# Side-chain requirements for binding a Corynebacterium head-to-tail stopper

The site on this head-to-tail stopper from Corynebacterium posed a problem of mixed chemistry. Its strands and adjoining loops placed greasy side chains among glutamates, glutamines and histidines, so a binder had to cover nonpolar surface while accommodating the polar groups beside it. All structures were modelled, and every verdict on binding was a prediction drawn from those models rather than a measurement.

Target sequence: MIWQTPLRVVKAGREPDPYNPKGGKLTLDPDNGATLQDEEFLVECQPVELAEDTAAGTRVHTRTSWQVITRPGAHIDGLDATDGVLVDGIDGVLEIVGEIGRVNHDRLGHDEFTVTRWEG

Starting 67-residue minibinder: MSKIKLTEEQEENLLIVLPTLHKFKYQIENGIYSEFSERIFNEFKKAMLELIDGDEELFEIIFEQYQ

Folding the sequences together gives this model.
């Protein structure tokens, strides 16, 4: 079966900040300013590895990440690169790495992006 | 050589999906997540074929031309 992995959007929010009426820093914590949306999107999701460089320029640490893609003709509406996601079968809020690849077309359009663990 | 002339809409649709098809074909050819990549490739190929009346010969010509 393909296109069976549920995904829910976590809209980024702002932590309460007594010195800024519009709120403080961005957060993906639904208990502290972010909003977990109810709508589920069906996707495919595959673990991948992201390499990270140290300050010395040596490639160290392989960071567990996931590639996410929607079916032809589907999009995750309302998702921005500053938002996060919850994916069925993966614990915790995931943050988006880089930009969301979007192909806009009614029958062939889709979204594709990479996510990794959000570290708070 | 293709014997079917594409409409403007068919041509636009084919060009839109080709980058996605080539990405997953590259992954398949290099052994990168090949089972996952093959499933995704086949789904997008299927969607593209529905727009060109299932013409697999035409698909192959266009896919090879826009590498």
């Amino acid at each position: 079966m393909i296109w069976q992995t549920p995904l829910r959007v976590v809209k980024a929010g702002r932590e309460p900040d007594p010195y800024n009426p519009k709120g403080g820093k961005l957060t993906l914590d639904p208990d502290n300013g972010a909003t977990l949306q109810d709508e589920e999107f069906l996707v495919e999701c595959q673990p991948v590895e992201l390499a990270e460089d140290t300050a010395a320029g040596t490639r160290v640490h392989t960071r567990t990440s996931w590639q996410v893609i929607t079916r032809p003709g589907a999009h995750i509406d309302g998702l921005d690169a500053t938002d996060g996601v919850l994916v069925d079968g993966i614990d915790g809020v995931l943050e988006i790495v880089g930009e969301i690849g979007r192909v806009n077309h009614d029958r062939l359009g889709h979204d594709e992006f990479t996510v990794t663990r959000w570290e708070g | 050589m293709s014997k079917i002339k594409l409409t403007e809409e068919q041509e636009e649709n084919l060009l839109i999906v080709l980058p996605t098809l080539h990405k997953f074909k590259y992954q398949i050819e290099n052994g990168i997540y090949s089972e996952f990549s093959e499933r995704i490739f086949n789904e997008f190929k299927k969607a593209m074929l529905e727009l060109i009346d299932g013409d697999e010969e035409l698909f192959e010509i266009i896919f090879e031309q826009y590498q």

The binder's first helix lay along target His105, Leu108, His110 and Glu112, while its second crossed Trp3, Glu44, Ile69 and Pro72. Each mutant was built on, and compared with, the best design so far, here called the working design.

## The second helix and the preceding loop

Given F36R/F44E, the binder was predicted to bind far worse, and no reliable complex emerged. Binder Phe36 had rested on target Glu44 and Gln46, and Phe44 on Trp3, Ile69, Pro72 and His110. Placing a carboxylate in that largely nonpolar patch was probably costly, although the two mutations were not separated.

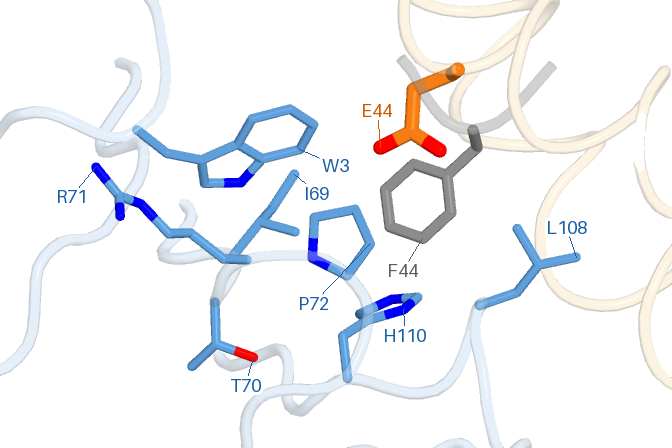
F44E beside target Trp3, Ile69, Pro72 and His110, with the old side chain gray, the new one orange and target residues blue. These views use one predicted model apiece and draw its polar contacts as dashes; the text counts only contacts that most of the models share.

When S37A was introduced, the modelled complex was about as tight as before, and the starting design was retained. Neither serine nor alanine touched the target steadily. Binder Tyr33 traded its contacts with target Val48 and Glu49 for Pro47, and Phe36 picked up Cys45, with no evident net benefit.

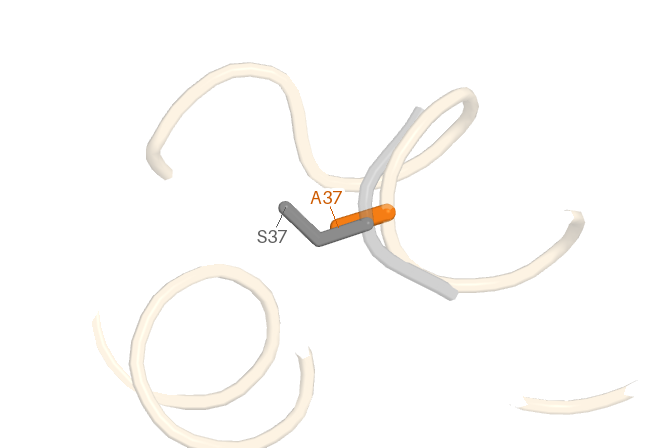
S37A, with no target residue near enough to be drawn.

Introducing F36W/D55N improved predicted binding, and this mutant became the working design. Binder Trp36 kept phenylalanine's packing on target Glu44 and Gln46, extended it to Gln67 and Ile69, and hydrogen-bonded to Glu44, while binder Arg39 lost its salt bridge to that glutamate. An indole, offering a broad face and an NH donor, plausibly suited this partly polar surface. Position 55 made no steady contact in either form, but its contribution could not be excluded.

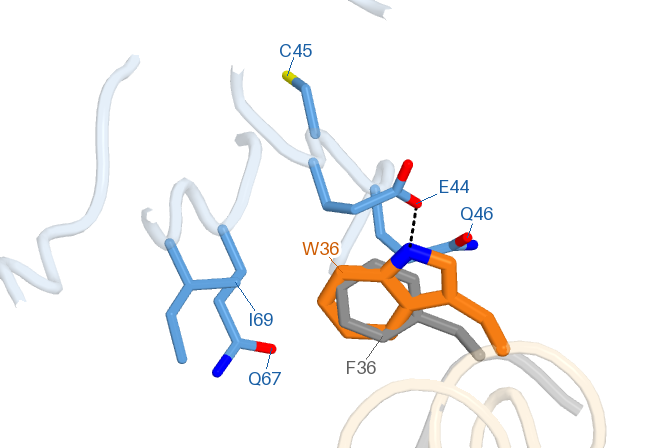
F36W with target Glu44, Gln46, Gln67 and Ile69.

With E43L/L51I, the binder was expected to bind much more poorly, and it lacked a dependable pose. Binder Glu43 had packed on target Ile2 and Trp3 and hydrogen-bonded to the latter, something a leucine side chain cannot do. Branching at position 51 may also have disturbed the packing on target Arg107 and Leu108.

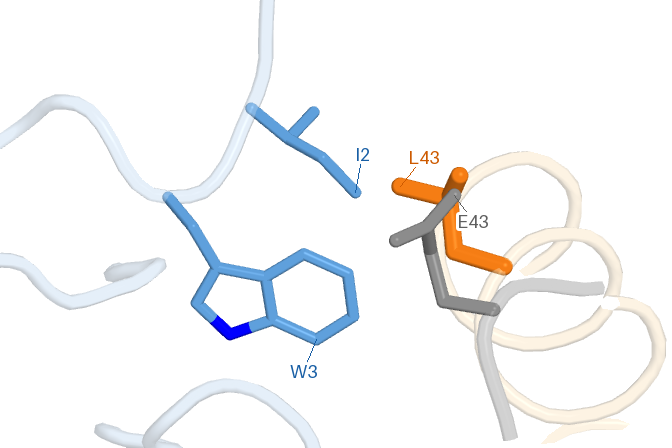
E43L next to target Ile2 and Trp3.

Y33W made the predicted complex weaker. Binder Tyr33 had lain across target Gln46, Pro47 and Val48, hydrogen-bonding to the backbone of Glu49. Tryptophan bonded to the Pro47 backbone instead and packed on that residue alone, suggesting that the bulkier ring fitted this strand less well.

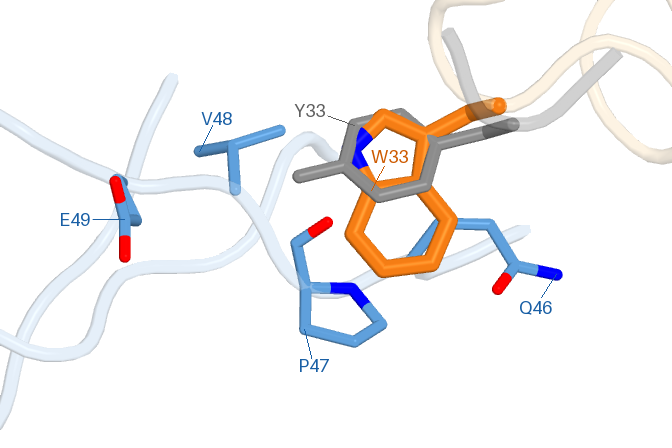
Y33W against target Gln46, Pro47, Val48 and Glu49.

## The face shared by the first two helices

When V17F/F24W/F44V/L51A entered the working design, computed binding fell sharply and no convincing pose remained. The mutations enlarged the binder side chains facing target Leu108 and Ile69 from the first helix, while shrinking those facing Pro72 and Arg107 from the second. Crowding, cavities or both could have been responsible.

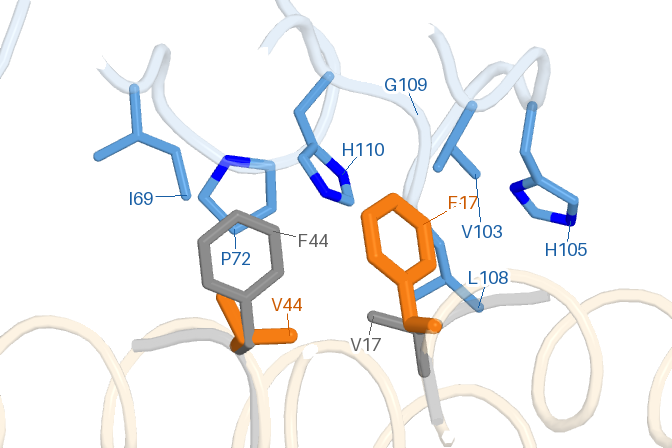
F44V and V17F, laid onto the earlier design's pose, near target Ile69, Pro72, His105 and Leu108.

A binder carrying I16V/K23H/F24Y/I40M was predicted to bind far less well. Binder Tyr24 and Met40 kept their predecessors' partners, and Val16 exchanged target Val103 for Leu108 while staying on His105. His23, however, lost lysine's salt bridge to target Glu112. Hydrogen bonds from binder Thr20 to target His110 and from Trp36 to Glu44 also vanished, as did Tyr33's packing on Gln46. The polar losses offered a likely explanation without implicating any one mutation.

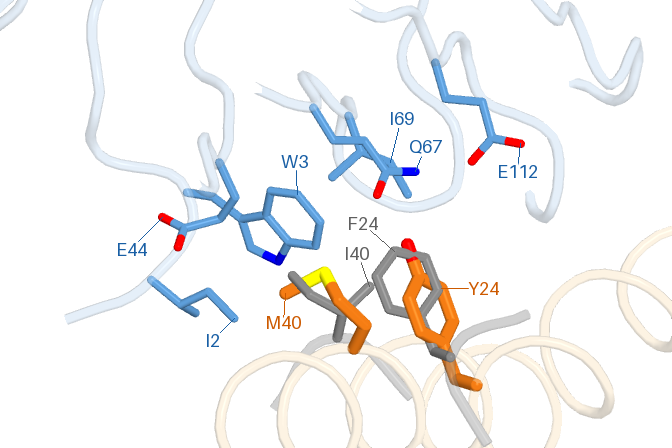
I40M and F24Y among target Trp3, Glu44, Gln67 and Ile69.

With F44I/A47M, the complex was computed to be much weaker and could not be modelled confidently. Binder Phe44 and Ala47 had both touched target Pro72. Replacing the flat ring with a branched chain while lengthening its small neighbor may have spoiled their joint fit around the proline.

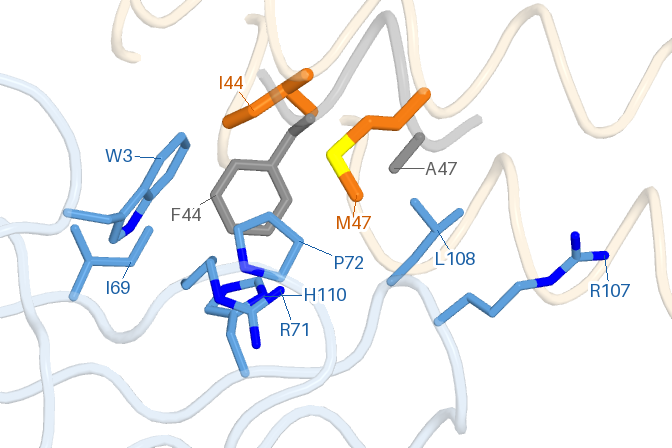
F44I and A47M around target Trp3, Ile69, Pro72 and Leu108.

## The polar borders of the site

E43K alone greatly weakened predicted binding. The binder's lysine still packed on target Trp3, but the hydrogen bond and the contact with Ile2 were gone. Glutamate can accept a hydrogen bond from an indole NH, whereas lysine's ammonium group cannot, so the position appeared to need an acceptor.

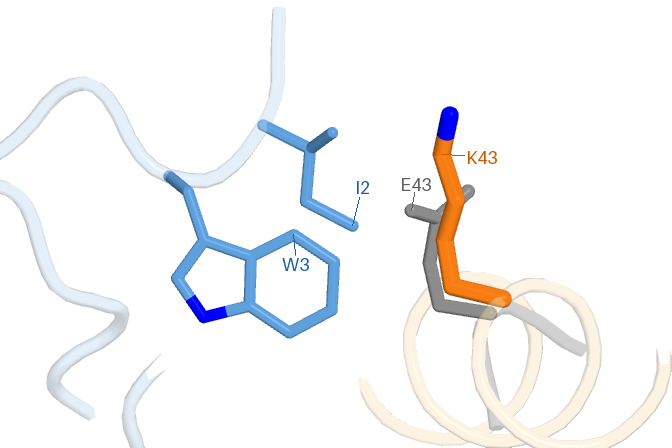
E43K beside target Ile2 and Trp3.

Given K23Q/Y33L/R39Q/L51A, the binder was expected to fare far worse. Binder Gln23 replaced the salt bridge to target Glu112 with a hydrogen bond, Leu33 merely grazed Gln46 through Val48, and Ala51 scarcely reached Arg107. Position 39 remained marginal, and binder Ile16 slipped off target His105. The interface had thinned at several edges together, which probably explained the decline.

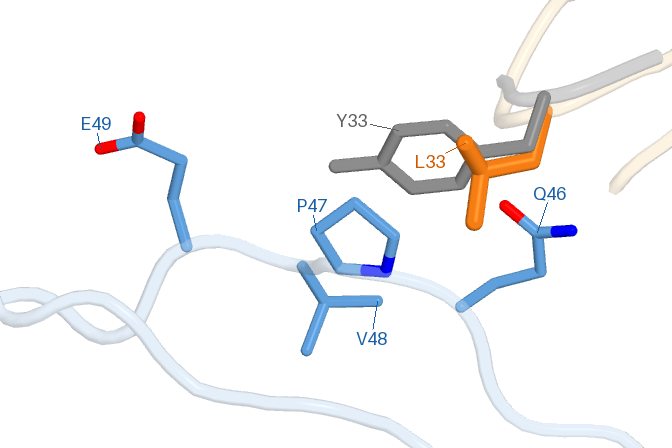
Y33L along target Gln46, Pro47, Val48 and Glu49.

When R39E was introduced, the predicted complex was much weaker, with no trustworthy pose. Binder Arg39 had only brushed target Ile2, so its contacts did not explain the result. Repulsion from target Glu44, its salt-bridge partner in the starting design, was one possibility.

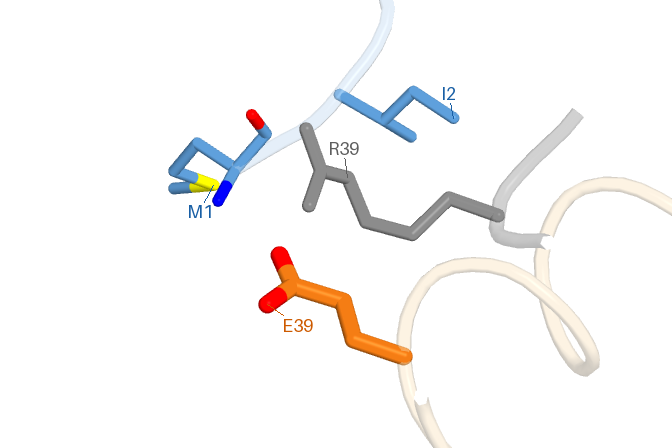
R39E, laid onto the earlier design's pose, near target Met1 and Ile2.

Introducing T20E also caused a large drop in modelled binding. Binder Thr20 had packed against and hydrogen-bonded to target His110. Glutamate gave up these interactions and brought a negative charge close to target Glu112, while binder Lys23 stopped packing on that residue. Repulsion probably compounded the loss of a compact polar contact.

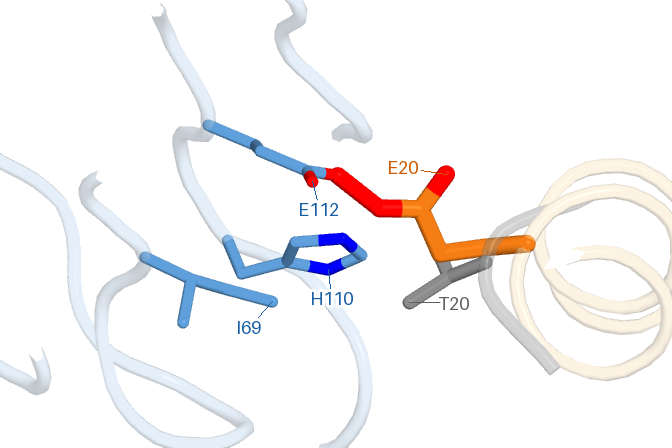
T20E with target Ile69, His110 and Glu112.

## The surface around target Ile69 and Pro72

With Q27N/F44W, the binder was predicted to bind far worse and had no reliable placement. Binder Gln27 had made only glancing contact with target Gln67, leaving position 44 the likelier, though unproven, cause. Tryptophan preserved aromaticity but may have been too large for the space among target Trp3, Ile69, Pro72 and His110.

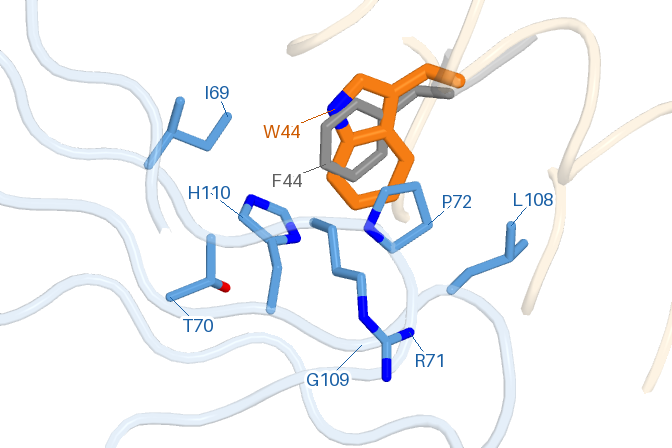
F44W near target Ile69, Pro72, Leu108 and His110.

F44L by itself gave a much weaker computed complex, again without a credible pose. Leucine kept the position hydrophobic, so greasiness alone seemed insufficient. The size and flatness of the binder's phenyl ring probably allowed it to touch target Trp3, Ile69, Pro72 and His110 at once.

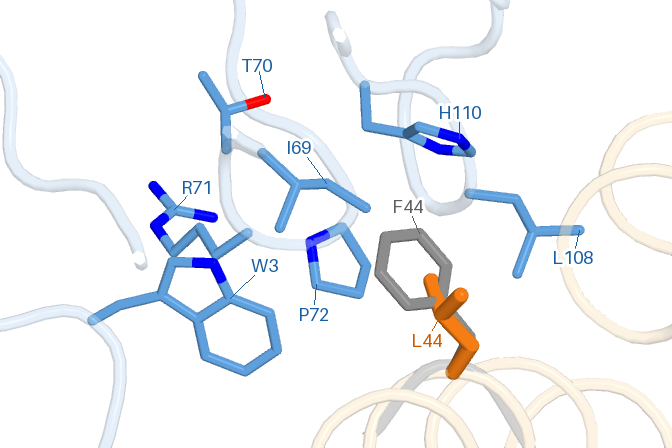
F44L among target Trp3, Ile69, Pro72 and His110.

When I16T/W36A/E43K/A47D was introduced into the working design, predicted binding deteriorated greatly. Binder Thr16 stayed on target Val103 and His105, but Ala36 gave up the indole's broad packing and its bond to Glu44, Lys43 made no hydrogen bond to Trp3, and Asp47 hardly met Pro72. New contacts from binder Gln27 to target Gln46 and from Arg39 to Ile2 did not compensate. E43K had already been damaging alone, so the other mutations' shares were uncertain.

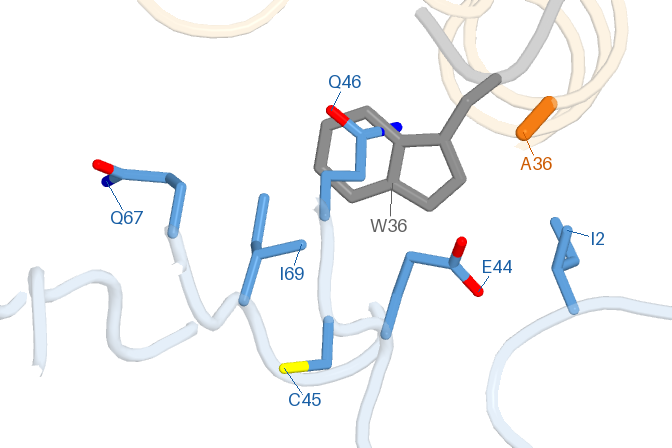
W36A facing target Glu44, Gln46, Gln67 and Ile69.

A binder given K23E/F24M/I40V/A47V was likewise expected to bind far worse. Binder Glu23 lost the salt bridge to target Glu112, Met24 left Ile69 and only skimmed Gln67, and Val40 no longer reached Glu44. Val47 added packing on target Arg107 and Leu108, binder Thr20 hydrogen-bonded to Glu112, and binder Glu50 paired with Arg107. These gains apparently could not offset the lost charge pair and packing.

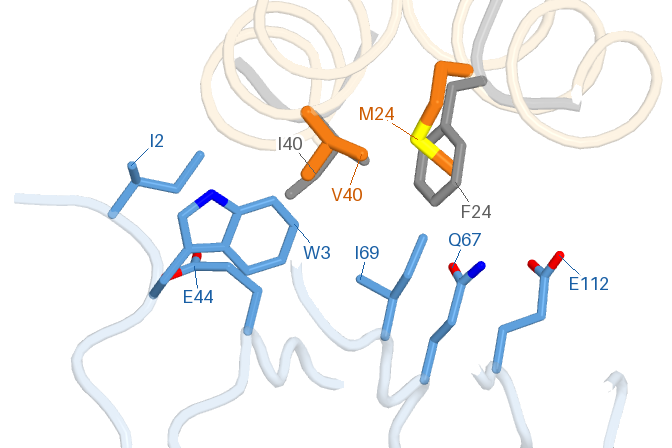
I40V and F24M near target Trp3, Glu44, Gln67 and Ile69.

## The target's His105–Leu108 loop and its surroundings

With N13D/V17I/E35D/Q65K, the modelled complex was tighter, and all four mutations were carried forward. In the working design, binder Asn13 had only packed on target His105, whereas Asp13 also hydrogen-bonded to it and touched Leu108. Ile17 maintained valine's contact with Leu108 using a slightly larger side chain. A carboxylate is a good partner for a histidine NH and may have helped, but no mutation was tested alone, including those at positions 35 and 65, which had no steady target contact.

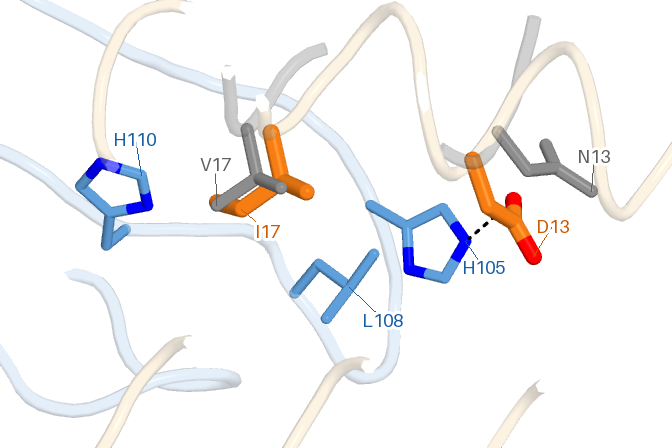
N13D and V17I beside target His105, Leu108 and His110.

Introducing M48A improved predicted binding further, and it too joined the working design. Methionine and alanine each made only slight contact with target Leu108, so the contacts did not account for the gain. Alanine's preference for helices, or relief of crowding within the binder, might have contributed.

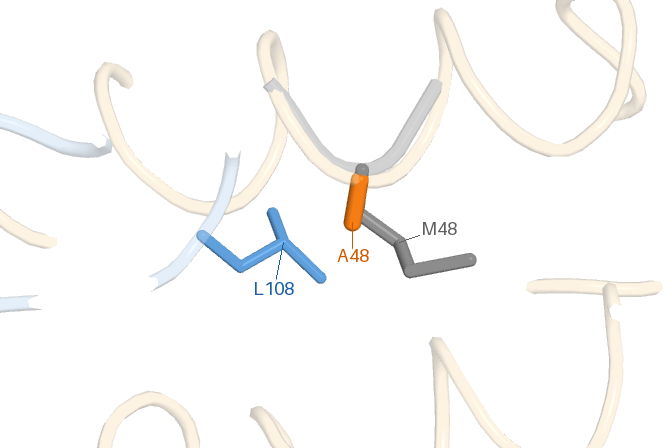
M48A near target Leu108.

Given F44V alone, the binder was predicted to bind far worse, and the mutation was discarded. Valine only grazed target Pro72 and no longer reached Trp3, Ile69 or His110. Binder Phe24 also lost target Gln67, and Glu43 lost its hydrogen bond to Trp3, suggesting that the phenyl ring had helped to seat both helices.

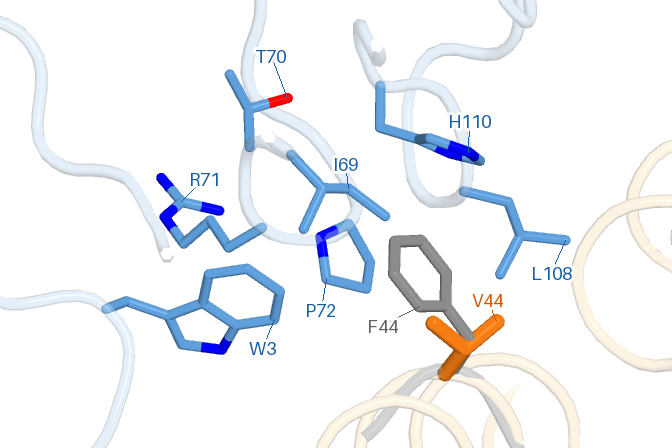
F44V with target Trp3, Ile69, Pro72 and His110.

## What the predictions favored

The best design combined N13D/V17I/E35D/F36W/M48A/D55N/Q65K. It had a confidently modelled interface and was predicted to bind far better than the starting design.

Final sequence: MSKIKLTEEQEEDLLIILPTLHKFKYQIENGIYSDWSERIFNEFKKAALELIDGNEELFEIIFEKYQ

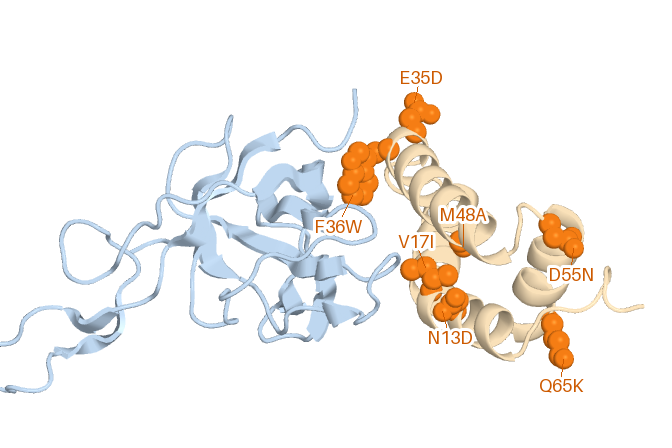
The whole final complex, with the target pale blue, the binder pale orange and side chains that differ from the start shown as orange spheres.

The predictions favored a nonpolar center built on binder Phe44, flanked by Phe24 and Ile40 on target Ile69 and by Ala47 on Pro72. Every mutant that replaced Phe44, whether with a smaller, larger or charged residue, fared much worse. The best design also placed aliphatic Ile16 on target His105, and Ile17 and Leu51 on Leu108. Alanine was preferred to methionine at binder position 48, and tyrosine to tryptophan at 33.

Around this center, the models favored matched polar partners: binder Glu43 for target Trp3, Thr20 for His110 and Lys23 for Glu112. Trp36 against target Glu44 and Asp13 against His105 fitted the same pattern, although each arrived with other mutations. The changes most clearly to be avoided were an acid at binder position 20 or 39, lysine at 43, and loss of the phenyl ring at 44.